# Mutations in a minibinder against a bacterial four-helix bundle protein

The target is a bacterial four-helix bundle protein.

Target sequence: MRKSNFRDLQIWEKSKVLCVDLYRLCQTFPAEERFGLISQIQRAAVSVPTNIAEGHGRSSYSEFCRFLFISLGSAQELETLLIIAFDLGYVDEISTFIDRLQELNKMISSLISKLKPAT

Starting binder sequence: MKKKYQEILKRFIKELDKFIEDNDGNVSLAQALPFMVKFLAELRENGEIDKEERKVVARILFKYVMKKFGQ

A model of the two together, with the target as the first chain:
């Protein structure tokens, strides 16, 4: 595979933009959640683009896939955390964030499929 | 805390303990949070709590899960 810059990957760009948007969303949450829900959302949000970048820098497709699975898990965790934020009444509408996460999950899964050897 | 919410919490703890047992004690925060979300959704579906009660119950259950699994 030709080596490219991870910043050229759409999954990295979209997940980075989403991460920034989630940080801004968390600014509207009660301060008492700083070390609870806010911390959990921010950790998971950062994990998505950072694991994409880390995997891209690895020397094998197998290692890249391993990091992409970590990113996928963090994106799925974000869906649960946003539903909790909705249930707590901190966010009135989460559908746009959920749609963005589902699109990202599809894109990451598609890349994983392309990187796996044929069985 | 209202008696209704105490009963819901007791039921949640019992069901969560069963879930942990069914997974041989191998339950992380990442598994417990979706379980809580499903439990809350079922309470709403069954008509056991309304919109305002959901916020109160969600806070109670989330605090419990974070105390038990968040460290």
């Amino acid at each position: 595979m030709r080596k490219s810059n991870f910043r050229d990957l759409q999954i990295w760009e979209k997940s980075k933009v989403l991460c920034v948007d989630l940080y801004r969303l968390c600014q509207t949450f009660p301060a008492e959640e700083r070390f609870g829900l806010i911390s959990q959302i921010q950790r998971a949000a950062v994990s998505v683009p950072t694991n994409i970048a880390e995997g891209h820098g690895r020397s094998s497709y197998s290692e890249f896939c391993r990091f992409l699975f970590i990113s996928l898990g963090s994106a799925q965790e974000l869906e649960t955390l946003l539903i909790i934020a909705f249930d707590l009444g901190y966010v009135d509408e989460i559908s746009t964030f959920i749609d963005r996460l589902q699109e990202l999950n599809k894109m990451i899964s598609s890349l994983i499929s392309k990187l796996k050897p044929a069985t | 805390m209202k008696k209704k919410y105490q009963e819901i919490l007791k039921r949640f703890i019992k069901e969560l303990d069963k879930f942990i047992e069914d997974n041989d004690g191998n339950v992380s925060l990442a598994q417990a949070l979706p379980f809580m979300v499903k439990f809350l959704a079922e309470l709403r579906e069954n008509g056991e709590i309304d919109k305002e009660e959901r916020k109160v119950v969600a806070r109670i259950l989330f605090k419990y899960v974070m105390k038990k699994f968040g460290q």

All structures and binding outcomes described here are computational predictions, not measurements.

## Lysine in place of Arg59

Lysine in place of Arg59, in the binder's third helix, is computed to be favorable. Arginine only grazes the target's Leu88 and Tyr90, whereas lysine forms a salt bridge with its Glu32. Both side chains are positive, so the gain probably comes from where the charge is placed. This mutant becomes the parent for further changes.

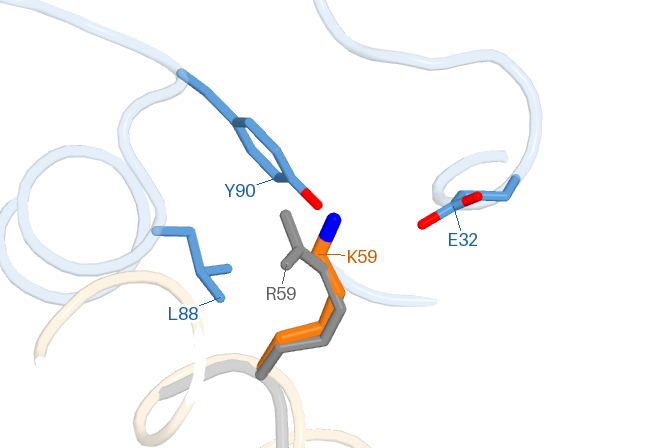
Lysine (orange) in place of the binder's Arg59 (gray), with the target's Glu32, Leu88 and Tyr90 in blue. Here and below, any dashes link polar atoms that lie close in one sampled model; the text counts only contacts that most of the models share.

## Lysine in place of Leu33

With lysine in place of Leu33, in the binder's second helix, predicted affinity decreases sharply. Leucine rests against the target's Ile84, and the mutant has no reliable docked position. A charged side chain is presumably a poor partner for this nonpolar surface. The parent stands.

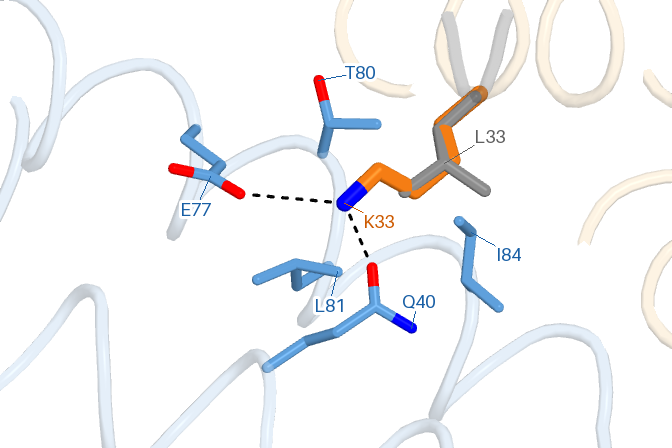
Lysine in place of the binder's Leu33, with target residues including Thr80, Leu81 and Ile84.

## Glutamate, glutamine and proline in place of Arg44, Lys55 and Lys59

This mutant has glutamate in place of Arg44, glutamine in place of Lys55 and proline in place of Lys59, and the modelled interaction gets weaker. Binder position 44, in the second helix, makes no lasting contact with either side chain. In the third helix, Gln55 leaves the target's Leu88 and Gly89 to lie against Asp87 and hydrogen-bond to the Phe86 backbone. Pro59 touches the target's Leu88 but gives up the salt bridge.

The binder's Arg54 and Ala58 also lose contact with the target's Phe86 and Leu88, respectively. The missing charge pair and a proline within a helix are both plausible costs, but they cannot be separated. The mutations are dropped.

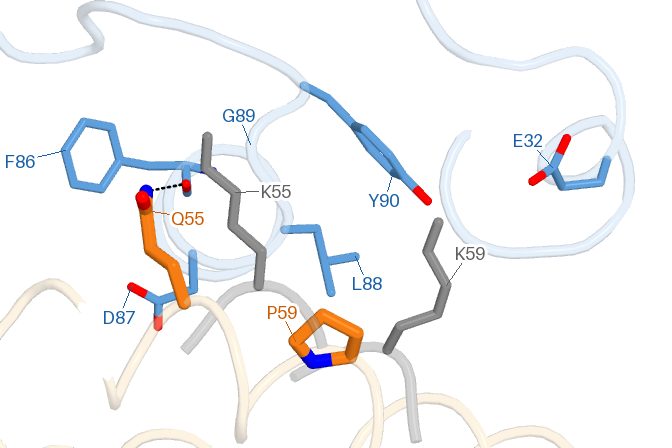
Glutamine and proline in place of the binder's Lys55 and Lys59, with target residues including Glu32, Phe86, Asp87 and Leu88.

## Lysine in place of Pro34

Lysine in place of Pro34, in the binder's second helix, leaves predicted affinity essentially unchanged. Proline sits against the target's Thr80, which lysine only brushes, while the binder's Ala30 gains contact with the target's Glu77. These small shifts may offset one another, and the parent is retained.

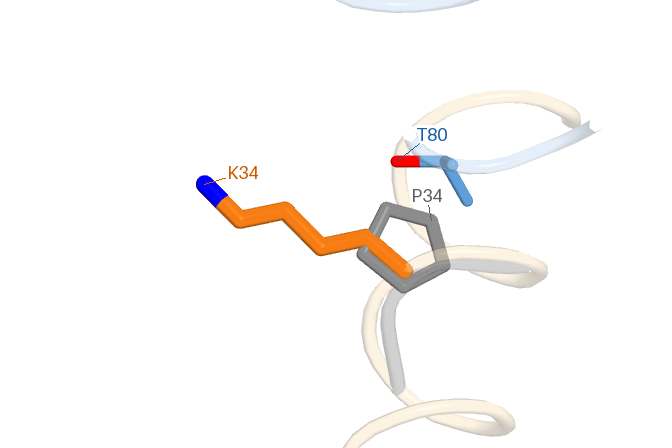
Lysine in place of the binder's Pro34, with the target's Thr80.

## Glutamine in place of Lys59

Glutamine in place of Lys59 is expected to hurt considerably. The neutral amide lies against the target's Leu88 instead of pairing with Glu32, and the binder's Arg54 loses contact with the target's Phe86. Polarity alone seems unable to replace the positive charge, so lysine stays.

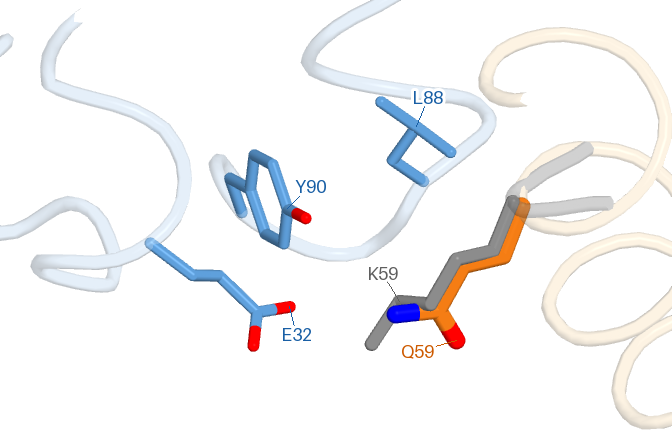
Glutamine in place of the binder's Lys59, with the target's Glu32, Leu88 and Tyr90.

## Phenylalanine, leucine and isoleucine in place of Arg44, Ala58 and Phe62

Together, phenylalanine in place of Arg44, leucine in place of Ala58 and isoleucine in place of Phe62 are computed to be strongly unfavorable. No dependable complex emerges. In the parent's third helix, Ala58 fits against the target's Asp87 and Leu88, and Phe62 covers its Leu37 and Ile84; the binder's Arg44 has no stable partner on the target. Crowding at 58 or the loss of the ring at 62 could be responsible. The parent is kept.

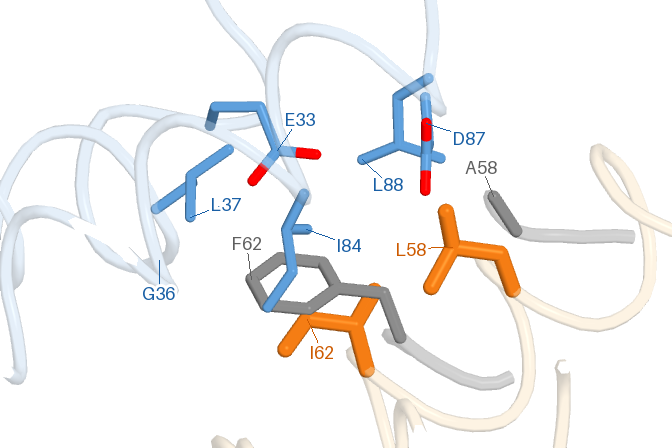
Leucine and isoleucine in place of the binder's Ala58 and Phe62, with target residues including Leu37, Ile84, Asp87 and Leu88.

## Isoleucine in place of Ala58

Isoleucine in place of Ala58 makes the modelled interaction much weaker. The binder can no longer be placed on the target with confidence. Alanine's methyl group probably fills what little room there is beside the target's Asp87 and Leu88, so a branched side chain could force the helices apart. Alanine is retained.

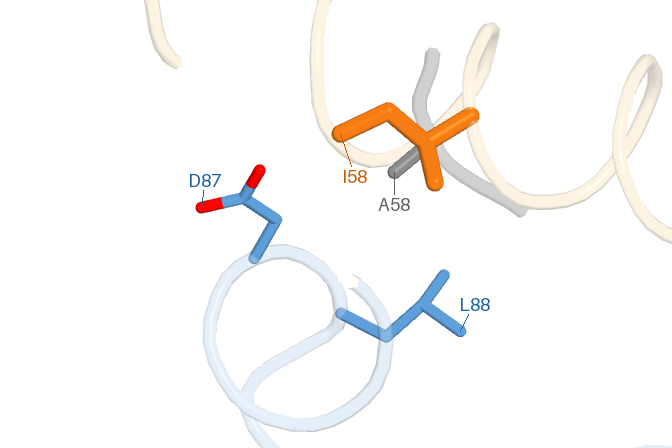
Isoleucine in place of the binder's Ala58, with the target's Asp87 and Leu88.

## Asparagine, phenylalanine and valine in place of Arg44, Lys55 and Ala58

With asparagine in place of Arg44, phenylalanine in place of Lys55 and valine in place of Ala58, predicted affinity decreases steeply. The binding arrangement is again uncertain. Valine may already be too bulky for binder position 58, although a rigid ring at 55 could also disturb the fit that lysine makes with the target's Leu88 and Gly89. None of the mutations is carried forward.

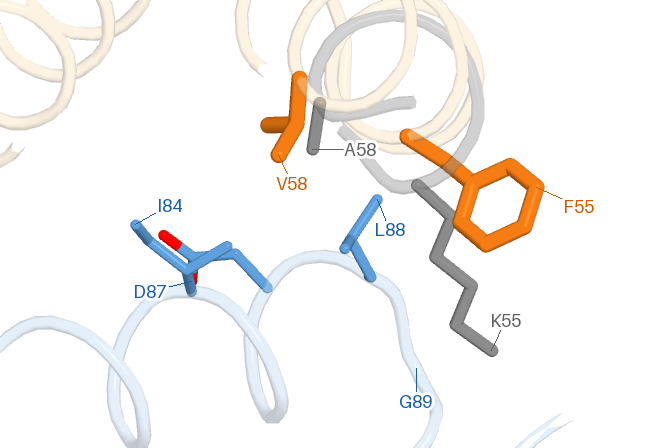
Phenylalanine and valine in place of the binder's Lys55 and Ala58, with the target's Ile84, Asp87, Leu88 and Gly89.

## Leucine in place of Lys59

Leucine in place of Lys59 is computed to be unfavorable. It meets the target's Leu88 but cannot form the salt bridge with Glu32. This nonpolar pairing may explain why it costs less than glutamine, yet it apparently does not make up for the charge. The parent stands.

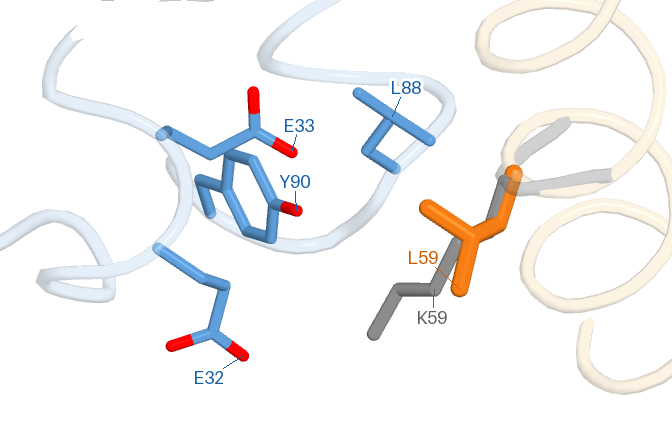
Leucine in place of the binder's Lys59, with the target's Glu32, Glu33, Leu88 and Tyr90.

## Aspartate in place of Lys63

Aspartate in place of Lys63, in the binder's third helix, is expected to help greatly. Lysine has no persistent target contact, and aspartate brings a negative charge near the target's Glu33, which would ordinarily be repulsive. The binder's Leu40 does gain contact with the target's Asp87, but the contacts do not account for so large a gain. This mutant becomes the parent.

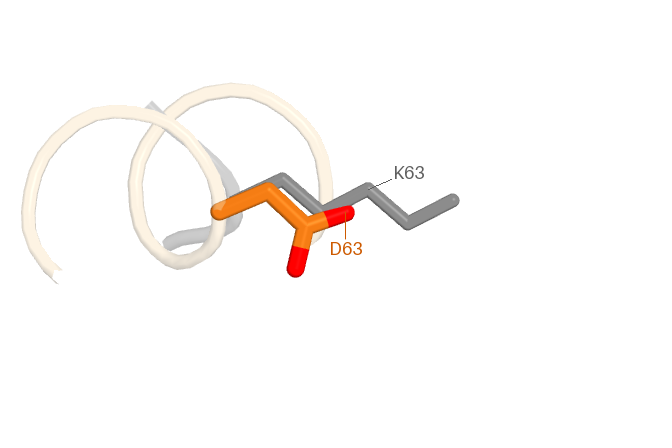
Aspartate in place of the binder's Lys63, with no target residue near enough to be drawn.

## Phenylalanine, methionine and lysine in place of Leu29, Ala30 and Pro34

The binder's second helix receives phenylalanine in place of Leu29, methionine in place of Ala30 and lysine in place of Pro34, and the modelled interaction gets stronger. Phe29 keeps leucine's contact with the target's Gln40, and Lys34 keeps proline's with Thr80. Met30 stretches across the target's Glu77 and Thr80, where alanine had no steady contact.

The binder's terminal Gln71 gains a hydrogen bond to the target's Gln40, while its Met66 and Leu40 lose contact with the target's Gln40 and Asp87, respectively. Methionine's reach is a plausible benefit, but the gain belongs to the combination. All three mutations enter the parent.

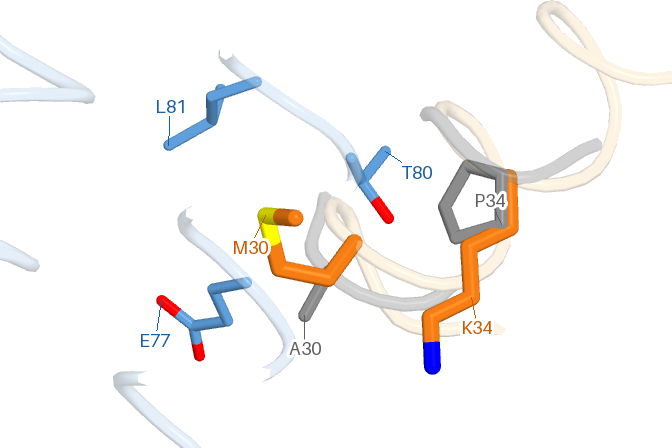
Methionine and lysine in place of the binder's Ala30 and Pro34, with the target's Glu77, Thr80 and Leu81.

## Aspartate in place of Lys59

Predicted affinity decreases markedly with aspartate in place of Lys59. In the current parent, this lysine forms salt bridges with the target's Glu32 and Glu33 and lies along Leu88. The mutant finds no convincing binding mode, probably because reversing the charge turns attraction into repulsion. Lysine is kept.

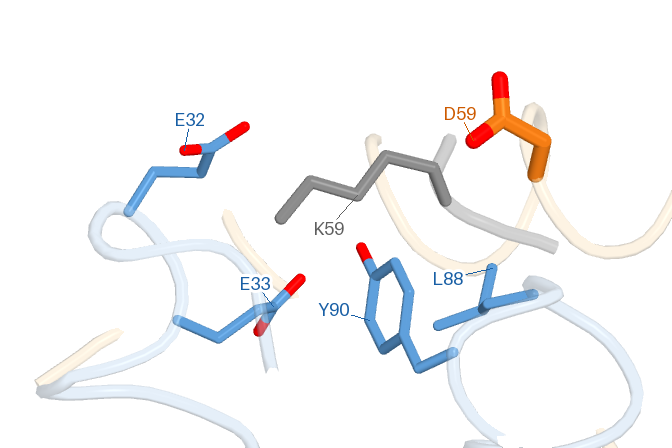
Aspartate in place of the binder's Lys59, with the target's Glu32, Glu33, Leu88 and Tyr90.

## Arginine, tyrosine and asparagine in place of Glu42, Phe62 and Gln71

Combining arginine in place of Glu42, tyrosine in place of Phe62 and asparagine in place of Gln71 is expected to hurt substantially. Binder position 42, in the second helix, holds no steady contact before or after. Tyr62 keeps the target's Ile84 but exchanges Gly36 and Leu37 for Glu33 and Leu88, hydrogen-bonding to the glutamate. The shorter Asn71 loses the hydrogen bond to the target's Gln40.

Elsewhere, the binder's Lys55 leaves the target's Leu88 and Gly89, its Met30 reaches the target's Leu81, and its Arg54 trades a backbone hydrogen bond with the target's Asp87 for a salt bridge. The new contacts apparently fail to repay those lost, and the parent is retained.

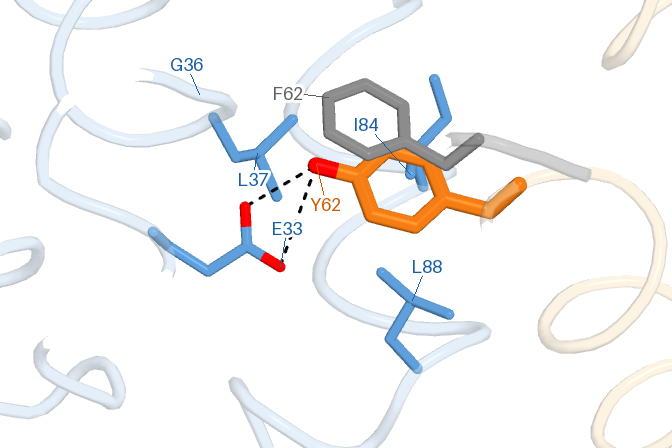
Tyrosine in place of the binder's Phe62 in the triple mutant, with the target's Glu33, Gly36, Leu37, Ile84 and Leu88.

## Tyrosine in place of Phe62

On its own, tyrosine in place of Phe62 is computed to be unfavorable. The ring again shifts toward the target's Glu33 and Leu88, with hydrogen bonds to Glu33 and the Leu37 backbone. The binder's Phe29 and Met30 gain contacts, but its Lys34 and Val37 lose the target's Thr80 and Ile83, and its Arg54 switches to the salt bridge as before.

Accommodating the hydroxyl seems to disturb a good nonpolar fit. The loss is smaller than in the triple mutant, suggesting that Arg42, Asn71 or both add a cost there. Phenylalanine stays.

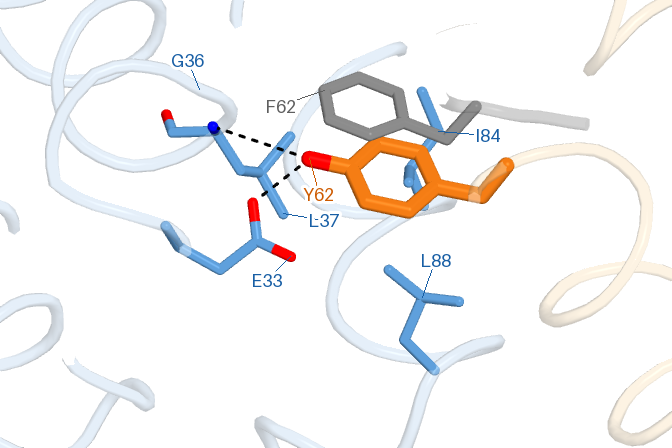
Tyrosine alone in place of the binder's Phe62, with the target's Glu33, Gly36, Leu37, Ile84 and Leu88.

## Glutamine in place of Met30

The modelled interaction gets weaker with glutamine in place of Met30. Glutamine still reaches the target's Glu77 but no longer covers Thr80. The binder's Gln71 loses its hydrogen bond, while its Leu40 and Met66 regain their earlier contacts. The two side chains are similar in length, so methionine's nonpolar character probably matters. The parent stands.

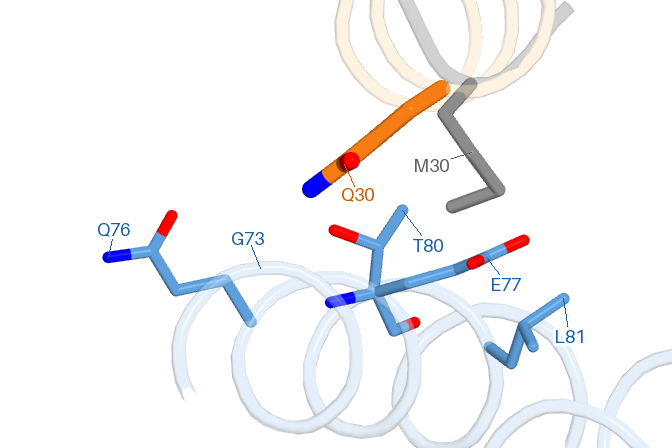
Glutamine in place of the binder's Met30, with target residues including Glu77, Thr80 and Leu81.

## Tyrosine in place of Leu33

Tyrosine in place of Leu33 is computed to be highly unfavorable. Leucine's fit against the target's Ile84 gives way to a complex with no trustworthy orientation. Since lysine is also poorly tolerated, the site appears to need a compact, nonpolar side chain. Leucine is retained.

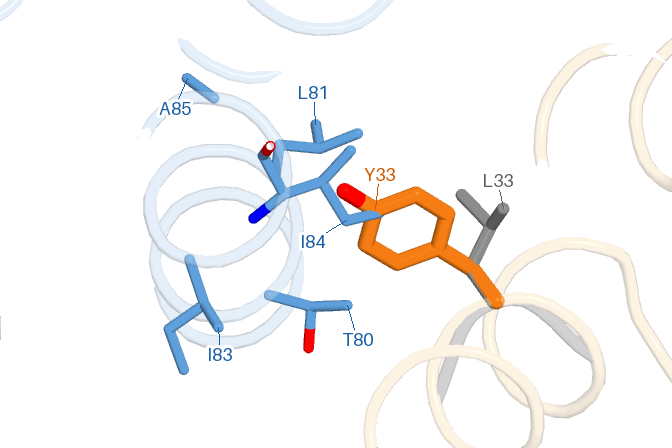
Tyrosine in place of the binder's Leu33, laid onto the parent's pose, with target residues including Thr80, Leu81 and Ile84.

## Methionine in place of Phe62

With methionine in place of Phe62, predicted affinity decreases. Methionine keeps contact with the target's Ile84 but not Gly36 or Leu37, and the binder's Arg54 loses its hydrogen bond to the target's Asp87 backbone. A narrow, flexible chain apparently cannot span the surface that the ring covers. The parent is kept.

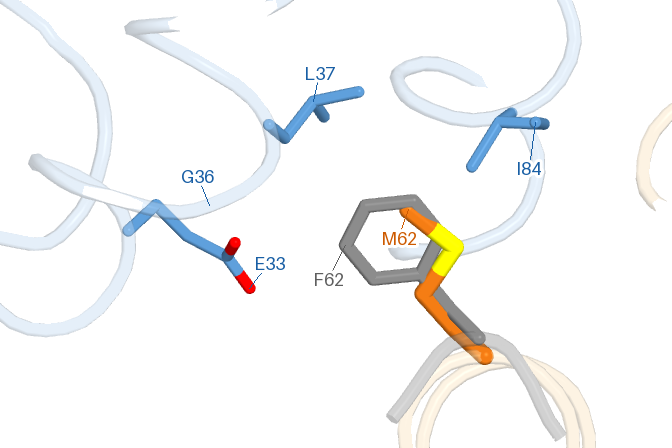
Methionine in place of the binder's Phe62, with the target's Glu33, Gly36, Leu37 and Ile84.

## What the target wants from a binder

The best design carries Phe29, Met30, Lys34, Lys59 and Asp63. Its complex is modelled with confidence, and its predicted binding is far stronger than that of the starting binder.

Final binder sequence: MKKKYQEILKRFIKELDKFIEDNDGNVSFMQALKFMVKFLAELRENGEIDKEERKVVAKILFDYVMKKFGQ

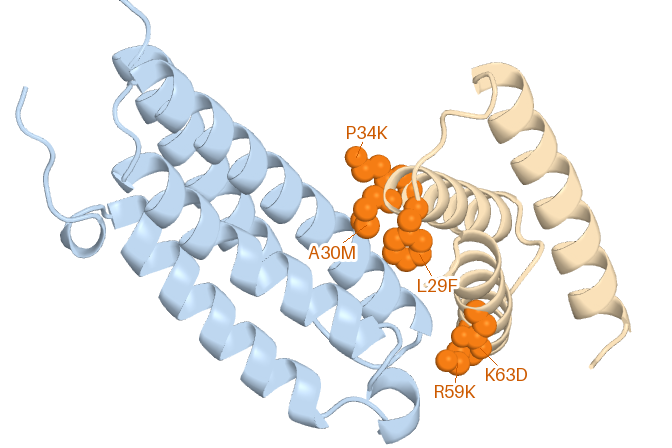
The final complex, with the target in pale blue, the binder in pale orange and the side chains that differ from the start as orange spheres.

The predictions favor a closely fitted nonpolar core around the target's Ile84, supplied by the binder's Leu33, Met36, Val37 and Phe62. They prefer leucine to lysine or tyrosine at 33, and a plain aromatic ring at 62 that also covers the target's Gly36 and Leu37. Binder position 58 appears to need a small side chain against the target's Asp87 and Leu88, a stretch also held by the binder's Arg54 and Lys55.

Around this core, the predictions favor lysine at binder position 59, facing the target's Glu32 and Glu33, and methionine at 30, across its Glu77 and Thr80. Aspartate at 63 is strongly preferred to lysine, for reasons the contacts leave open. The binder's Phe29, Lys34 and Gln71 line the edges, with their individual benefit unestablished. The changes to avoid, on these predictions, are bulk at 58, charge or a large polar ring at 33, a hydroxyl or loss of the ring at 62, and a neutral or acidic residue at 59.